Engineer: The target is a DUF2787 domain-containing protein from Gammaproteobacteria, with this sequence: MTIPFFRGGFALPVAQALLVLLDQEVAKTELNIERLSQLTFNFRNPGYSAEQGGVHPVEIRLIRGLDGWLFDYVTDFSYQGLGHDAELCKELDFNFLDGEHTMLGWGPLRLAEARELFDIWQRNFIAYCRLECFSVTVAGD

The starting design is an 80-residue minibinder: SRYAYQVSYAMYIPPDLVPFFSAEELREQLDIAKRVAQRGIADPSVSESDKRVFREVVRIADIPDPYEAAAGVIQLLKDN

Predicted complex (target, then binder):
Amino acid sequence: MTIPFFRGGFALPVAQALLVLLDQEVAKTELNIERLSQLTFNFRNPGYSAEQGGVHPVEIRLIRGLDGWLFDYVTDFSYQGLGHDAELCKELDFNFLDGEHTMLGWGPLRLAEARELFDIWQRNFIAYCRLECFSVTVAGD
Amino acid sequence: SRYAYQVSYAMYIPPDLVPFFSAEELREQLDIAKRVAQRGIADPSVSESDKRVFREVVRIADIPDPYEAAAGVIQLLKDN
Repeated sequence: MTIPFFRGGFALPVAQALLVLLDQEVAKTELNIERLSQLTFNFRNPGYSAEQGGVHPVEIRLIRGLDGWLFDYVTDFSYQGLGHDAELCKELDFNFLDGEHTMLGWGPLRLAEARELFDIWQRNFIAYCRLECFSVTVAGD
Repeated sequence: SRYAYQVSYAMYIPPDLVPFFSAEELREQLDIAKRVAQRGIADPSVSESDKRVFREVVRIADIPDPYEAAAGVIQLLKDN
């Protein structure tokens, strides 16, 4: 693992497989994470559309803490609206840093109440990554 | 209800990707959907119409073939 995660600081349990996936994406870049304080990952399936549906876009942000890297948020998006007027909007947000969770039409809730939904979400996400469903970009600050 | 959203999201798998999930992966998602549905059934604040759907989720999720169960729950949720 190139990214020194501090798992003890995570607001929800994150699967080892998810951490490995994020580390592998950073390893494909020339980023020097020792000089960065945050990493932003964008996962996109080019075939996802309002009309066809499919695998949702995802944004994950990590932030460097005192004892290692932590999650800032995990956000899943979907198209909302009609036809050609559909817009890509946040559908699920797991805000690890603030300890909050929002769903489309509800929020905010305490993040602990979203543990099962996050587990469902991450299992699906890991499967989509295994199936190579995403084009991924990584940005550092 | 939040239970309805959670059940729907657990089984929101694009139908063309279902065959690429392993039987174990599908069973795990079905078990989560079933547990959430059972809590919704037990919650007095949940409408009877939602409870009827949740009972069907539980019944279909118990089908032994996880591919048949997953397809059944996905279709049930589309219809409701």

What is the site like?

Analyst: It centres on a target helix that runs from charged Glu116, past Leu117, Ile120 and polar Asn124, to Tyr128 and Leu131. Glu91 and Leu92 lie on a nearby strand. All structures and binding effects here are computed rather than measured, so they may be mistaken.

Engineer: What does Tyr5Trp do in the binder's first helix?

Analyst: Predicted binding is about the same, so the start remains the current lead. Tryptophan still rests against the target's Met103 and Trp106, though it gives up tyrosine's hydrogen bond to Glu91 and contact with Leu92.

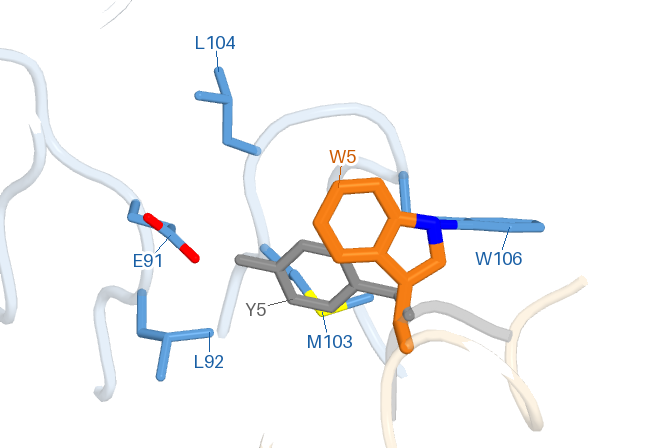
Tyr5Trp, with the old side chain gray, the new one orange, and target residues including Glu91, Met103 and Trp106 blue. Dashes in these pictures mark polar contacts in a single prediction; the text follows the consensus of the predictions, so the two can differ.

Engineer: And Tyr9Asn/Glu25Asp, in the first and third helices?

Analyst: The modelled interaction gets weaker, and the pair is dropped. Tyr9 lies against the target's Leu92, Leu117 and Trp121 and hydrogen-bonds to Asp76, while binder Glu25 forms a salt bridge with target Arg130. Neither replacement can be placed reliably, so shorter reach is only a possible explanation.

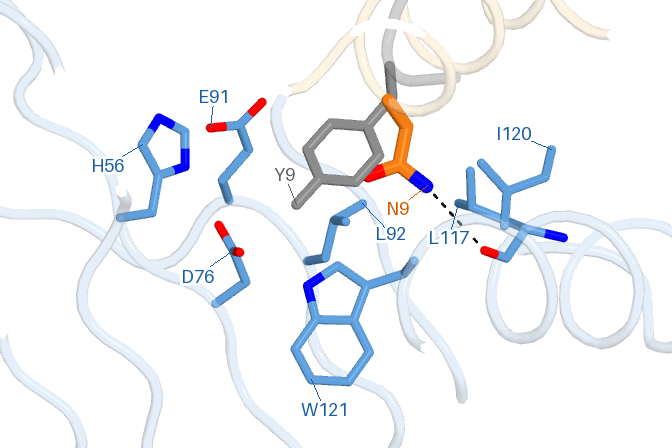
Tyr9Asn, with target Asp76, Leu92, Leu117 and Trp121.

Engineer: How about Tyr5Phe/Glu25Phe?

Analyst: Predicted binding is stronger, making this the current lead. Phe25 trades the salt bridge for nonpolar contact with target Ala127. Phe5 keeps target Met103 and Trp106 but has no hydroxyl for Glu91, which bonds to binder Tyr9 instead. Either substitution could be responsible.

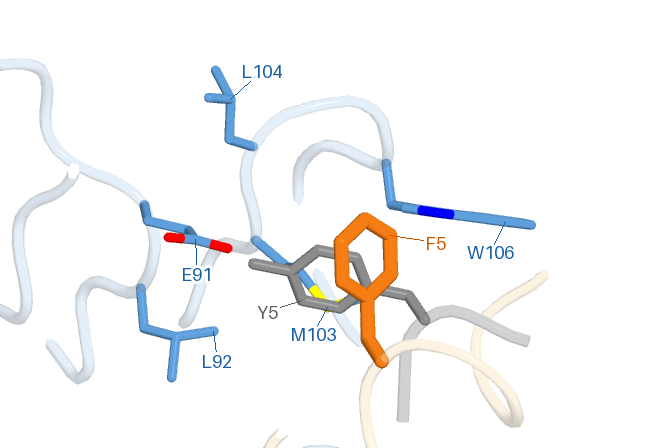
Tyr5Phe beside target Glu91, Met103 and Trp106.

Engineer: What happens with Tyr9Leu on that background?

Analyst: There is little change in predicted binding, so the current lead stands. Leucine loses the hydrogen bond to target Glu91 and contact with Leu117, but keeps Leu92 and Trp121, reaches Ile120, and bonds to Asn124 through its backbone. Those gains and losses may balance.

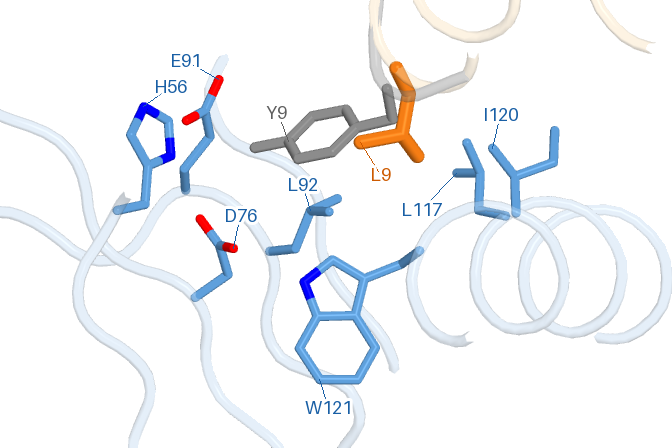
Tyr9Leu among target Glu91, Leu92, Ile120 and Trp121.

Engineer: And Tyr9Leu/Gln29Asn?

Analyst: The modelled interaction gets much stronger, and both are carried forward. In the third helix, Gln29 hydrogen-bonds to target Arg123, whereas the shorter Asn29 engages Arg123 and Asn124. Leu9 nestles among target Leu92, Leu117, Ile120 and Trp121. Since Tyr9Leu alone changes little, Asn29 appears to make the difference, at least alongside leucine, perhaps by positioning its amide better.

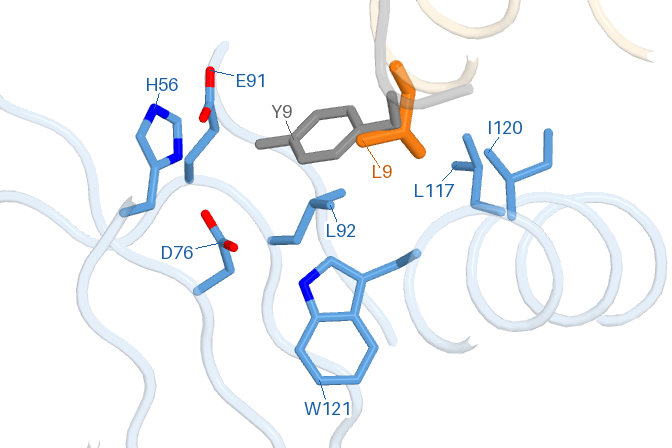
Tyr9Leu, with target Leu92, Leu117, Ile120 and Trp121.

Engineer: What about Leu17Asp/Phe20Ser, in the second helix?

Analyst: Predicted binding is weaker, so neither stays. Leu17 leans on target Tyr128, which aspartate only grazes, and binder Pro14 also loses that ring. Ser20 still meets target Leu131, as phenylalanine does. Small polar groups probably cover this largely nonpolar patch poorly.

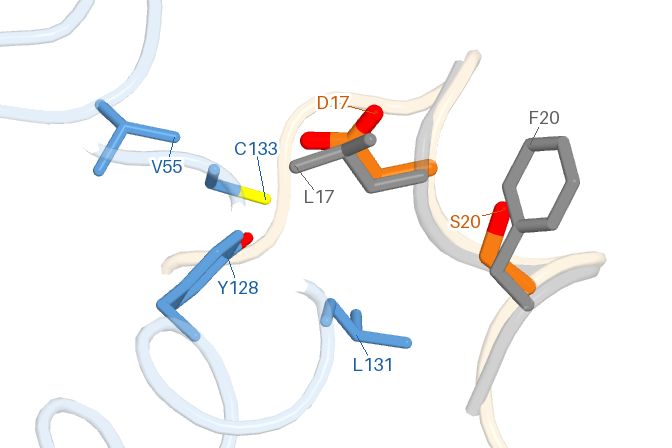
Leu17Asp/Phe20Ser near target Val55, Tyr128 and Leu131.

Engineer: What does Phe5Tyr do?

Analyst: It makes the modelled interaction stronger and joins the current lead. The ring keeps its contacts with target Leu92, Met103 and Leu117, while the restored hydroxyl hydrogen-bonds to Glu91, the likely source of the gain. That suggests the earlier Tyr5Phe/Glu25Phe design owes more to Phe25, although the backgrounds differ.

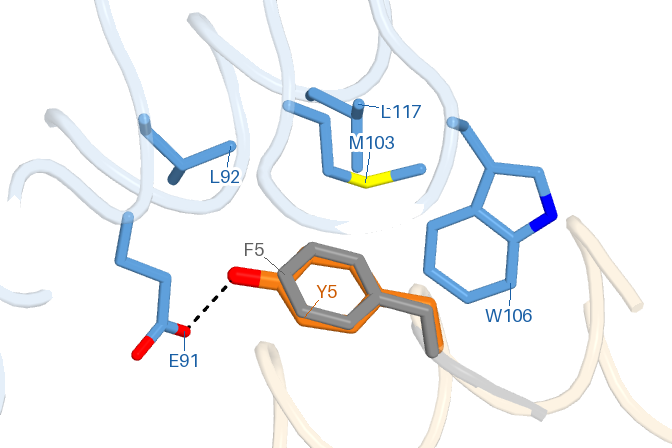
Phe5Tyr among target Glu91, Leu92, Met103 and Leu117.

Engineer: How does Leu9Gln/Arg39Tyr fare?

Analyst: Predicted binding is far weaker, and the design is set aside. Gln9 keeps the backbone bond to target Asn124 and touches Leu117, but loses Leu92, Ile120 and Trp121. In the third helix, Tyr39 finds no lasting partner in place of arginine's salt bridge to target Glu116. Both a polar amide in a greasy pocket and the missing charge pair could contribute.

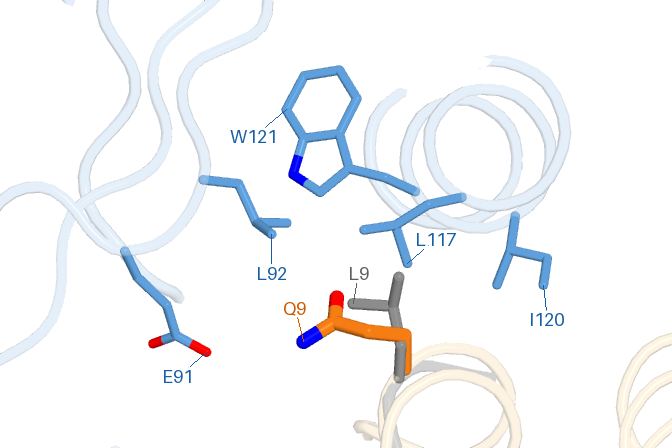
Leu9Gln beside target Leu92, Leu117, Ile120 and Trp121.

Engineer: And Ala10Tyr, in the first helix?

Analyst: The modelled interaction gets much weaker, so alanine stays. Ala10 just brushes target Ile120 and Asn124. Tyrosine presses against Ile120, but binder Ile32 loses that same residue, and binder Tyr12 loses its hold on target Gly54. The large ring probably crowds a tight space and displaces its neighbours.

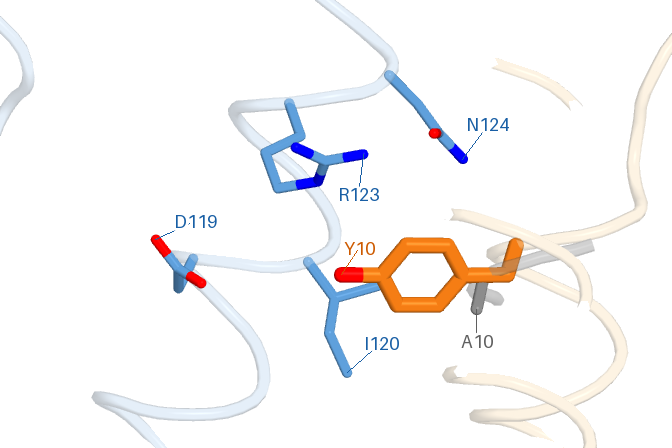
Ala10Tyr, with target Ile120, Arg123 and Asn124.

Engineer: What comes of Tyr12Gly/Phe20Arg?

Analyst: Predicted binding is stronger, and this becomes the current lead. Arg20 keeps contact with target Leu131 and adds a hydrogen bond to its backbone. In the binder's loop, Gly12 gives up tyrosine's bonds to target Gly54, His56 and Tyr128. Meanwhile, the binder's Ala10 backbone bonds to target Asn124, and its Leu17 reaches target Cys133. A more flexible loop might let the binder settle differently, but the substitutions' effects can't be separated.

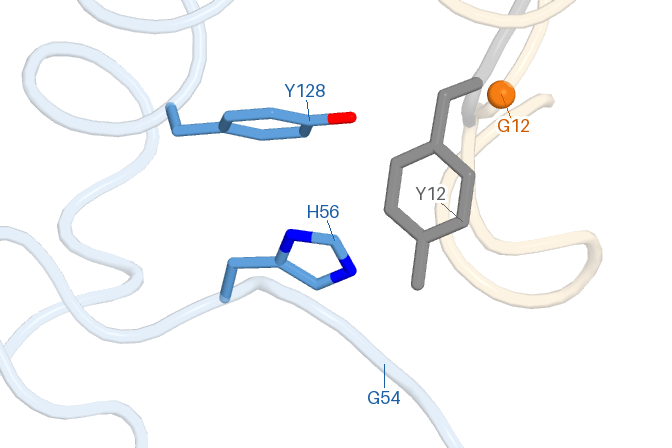
Tyr12Gly near target Gly54, His56 and Tyr128.

Engineer: What about Arg2Lys/Phe25Glu?

Analyst: The modelled interaction is essentially unchanged, and neither is kept. Early in the first helix, lysine reproduces arginine's contact with target Trp106 and salt bridge to Glu113. Glu25 exchanges packing against target Arg123, Asn124 and Ala127 for a salt bridge to Arg130, apparently a workable alternative here.

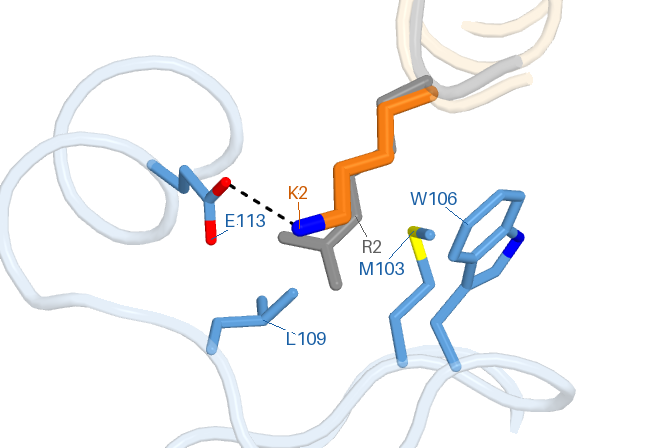
Arg2Lys beside target Trp106 and Glu113.

Engineer: And Arg2Phe/Phe25Tyr at the same positions?

Analyst: Predicted binding stays about level, leaving the current lead in place. Phe2 loses the salt bridge and target Trp106, lying against Glu113 and Leu117 instead. Tyr25 keeps target Arg123 and Ala127 and hydrogen-bonds to Asn124, while binder Ala10 loses its bond there. These exchanges may offset one another.

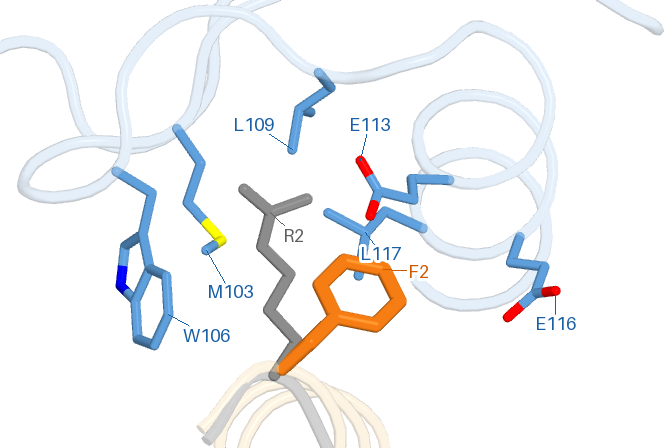
Arg2Phe, with target Trp106, Glu113 and Leu117.

Engineer: How does Arg2Asn/Phe21Asp compare?

Analyst: Its modelled interaction is far weaker, so it is dropped. Asn2 has no salt bridge and only skims the target. Phe21, in the loop after the second helix, covers target Ala127, Tyr128 and Leu131, whereas aspartate makes no stable contact. Because the Phe2 design tolerates losing the salt bridge, uncovering this nonpolar patch seems the likelier cause, though neither substitution is seen alone.

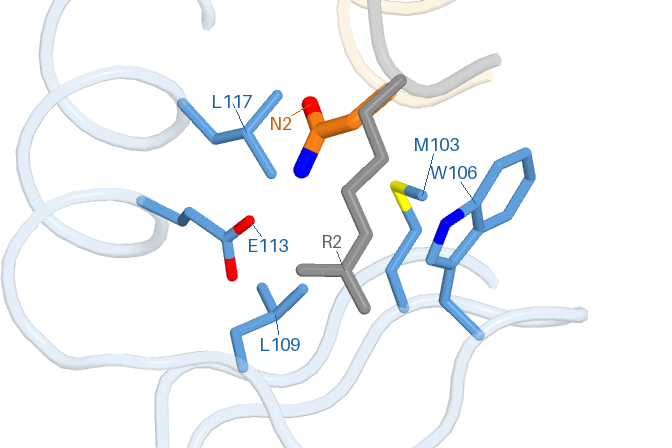
Arg2Asn near target Trp106, Leu109, Glu113 and Leu117.

Engineer: What does Leu17Phe do?

Analyst: It leaves predicted binding much as it is, and leucine stays. The ring retains target Tyr128 and Cys133 and adds Val55 and Leu131. There seems to be room for it, but the contacts don't explain why the wider coverage brings no gain.

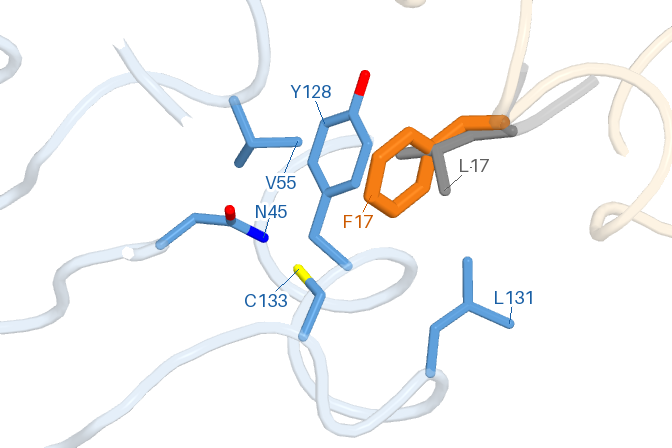
Leu17Phe among target Val55, Tyr128, Leu131 and Cys133.

Engineer: And Gln6Met, in the first helix?

Analyst: The modelled interaction holds about steady, so the current lead is unchanged. Glutamine hydrogen-bonds to target Glu116 and touches Ile120. Methionine lies along Glu116, Leu117 and Ile120, and that packing plausibly makes up for the lost bond.

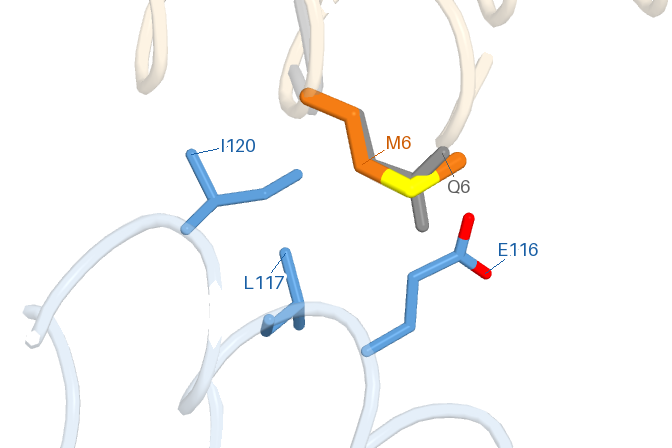
Gln6Met beside target Glu116, Leu117 and Ile120.

Engineer: What about Gln6Leu/Ser8Glu?

Analyst: Predicted binding is again similar, and neither is adopted. Leu6 swaps the hydrogen bond for the same partners as methionine, while binder Leu9 loses target Leu92. Position 8, on the same helix, has no consistent target contact as serine or glutamate, so it probably matters little.

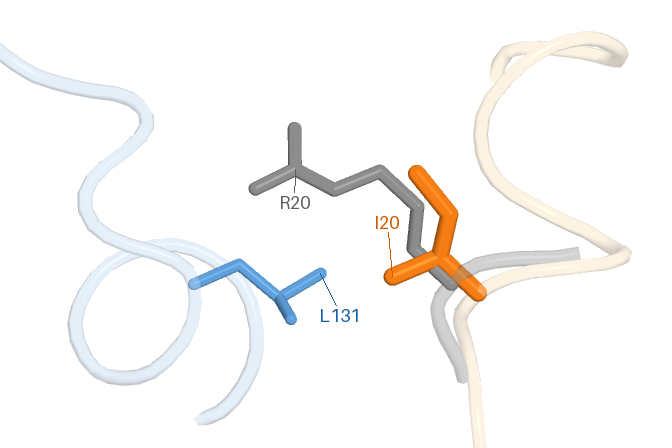
Gln6Leu/Ser8Glu, with target Glu116, Leu117 and Ile120.

Engineer: How does Arg20Ile/Arg39Lys do?

Analyst: The modelled interaction gets weaker, so both arginines remain. Ile20 still touches target Leu131, but its side chain cannot bond to that backbone, and binder Leu17 loses target Cys133. Lys39 keeps the positive charge yet hardly reaches target Glu116. Arginine's length and hydrogen-bonding group may matter at either position or both.

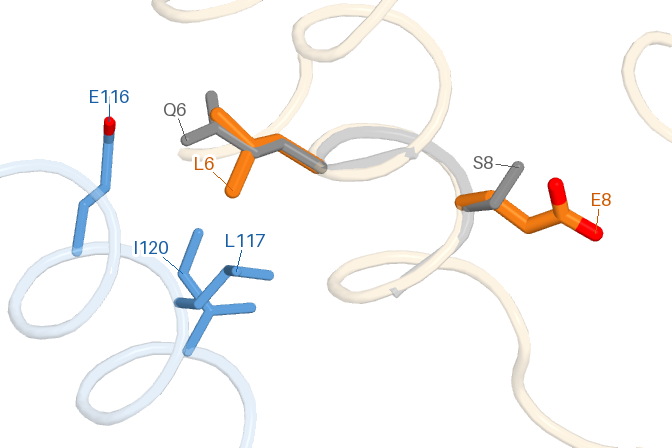
Arg20Ile next to target Leu131.

Engineer: And Arg2Pro/Ile32Lys?

Analyst: Predicted binding is weaker, and the current lead holds. Pro2 keeps target Trp106 but loses the salt bridge to Glu113. In the third helix, Lys32 keeps target Ile120, loses Arg123 and pairs with Glu116. The binder's Gln6 and Ala10 also lose their hydrogen bonds to target Glu116 and Asn124, respectively. The new salt bridge apparently fails to compensate, though the blame can't be assigned to either substitution.

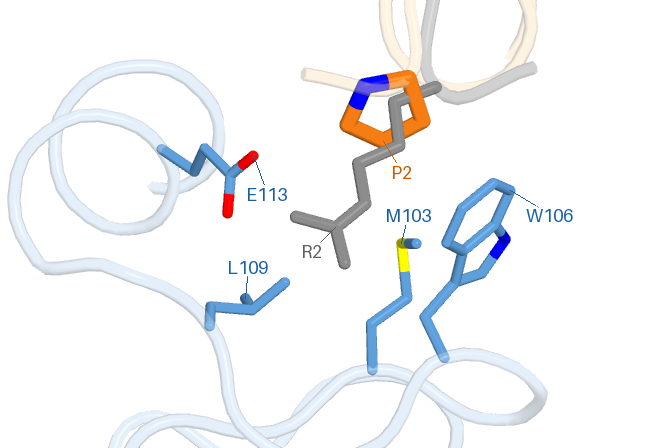
Arg2Pro near target Trp106 and Glu113.

Engineer: Which design ranks highest overall?

Analyst: The one that differs from the start by Tyr9Leu/Tyr12Gly/Phe20Arg/Glu25Phe/Gln29Asn. Its predicted binding is far stronger than the start's, and its interface is modelled with confidence. The sequence is: SRYAYQVSLAMGIPPDLVPRFSAEFLRENLDIAKRVAQRGIADPSVSESDKRVFREVVRIADIPDPYEAAAGVIQLLKDN

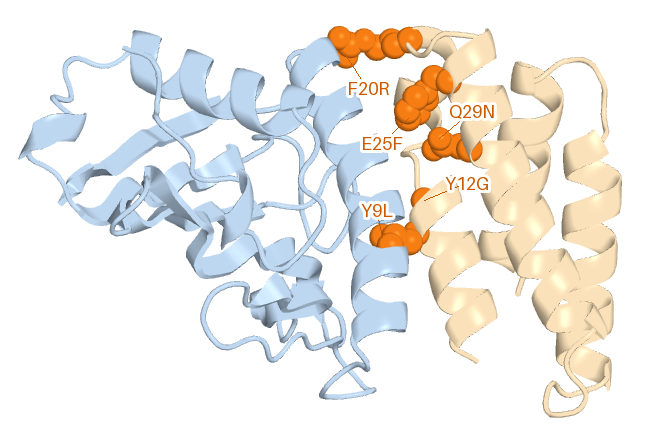
The whole final complex, with the target pale blue, the binder pale orange, and side chains that differ from the start as orange spheres.

Engineer: So what does this target want from a binder?

Analyst: The predictions favor nonpolar coverage along the target helix, supported by well-placed hydrogen bonds. Binder Leu9 fills the pocket formed by target Leu92, Leu117, Ile120 and Trp121, and is best paired with Asn29, whose short amide bonds to target Arg123 and Asn124. Binder Tyr5 supplies a ring for packing and a hydroxyl for target Glu91. Hydrophobic side chains at binder positions 17 and 21 cover the patch around target Tyr128, and binder Ile32 sits against target Ile120.

Around that core, they favor arginine at binder position 39 for target Glu116, and at position 20, together with Gly12, for the backbone of target Leu131. Binder positions 2, 6 and 25 allow more variety where a new contact replaces the old. They disfavor a bulky ring at position 10. Judging from paired substitutions, it also seems best to avoid asparagine or glutamine at 9, aspartate at 17 or 21, and proline at 2 combined with lysine at 32.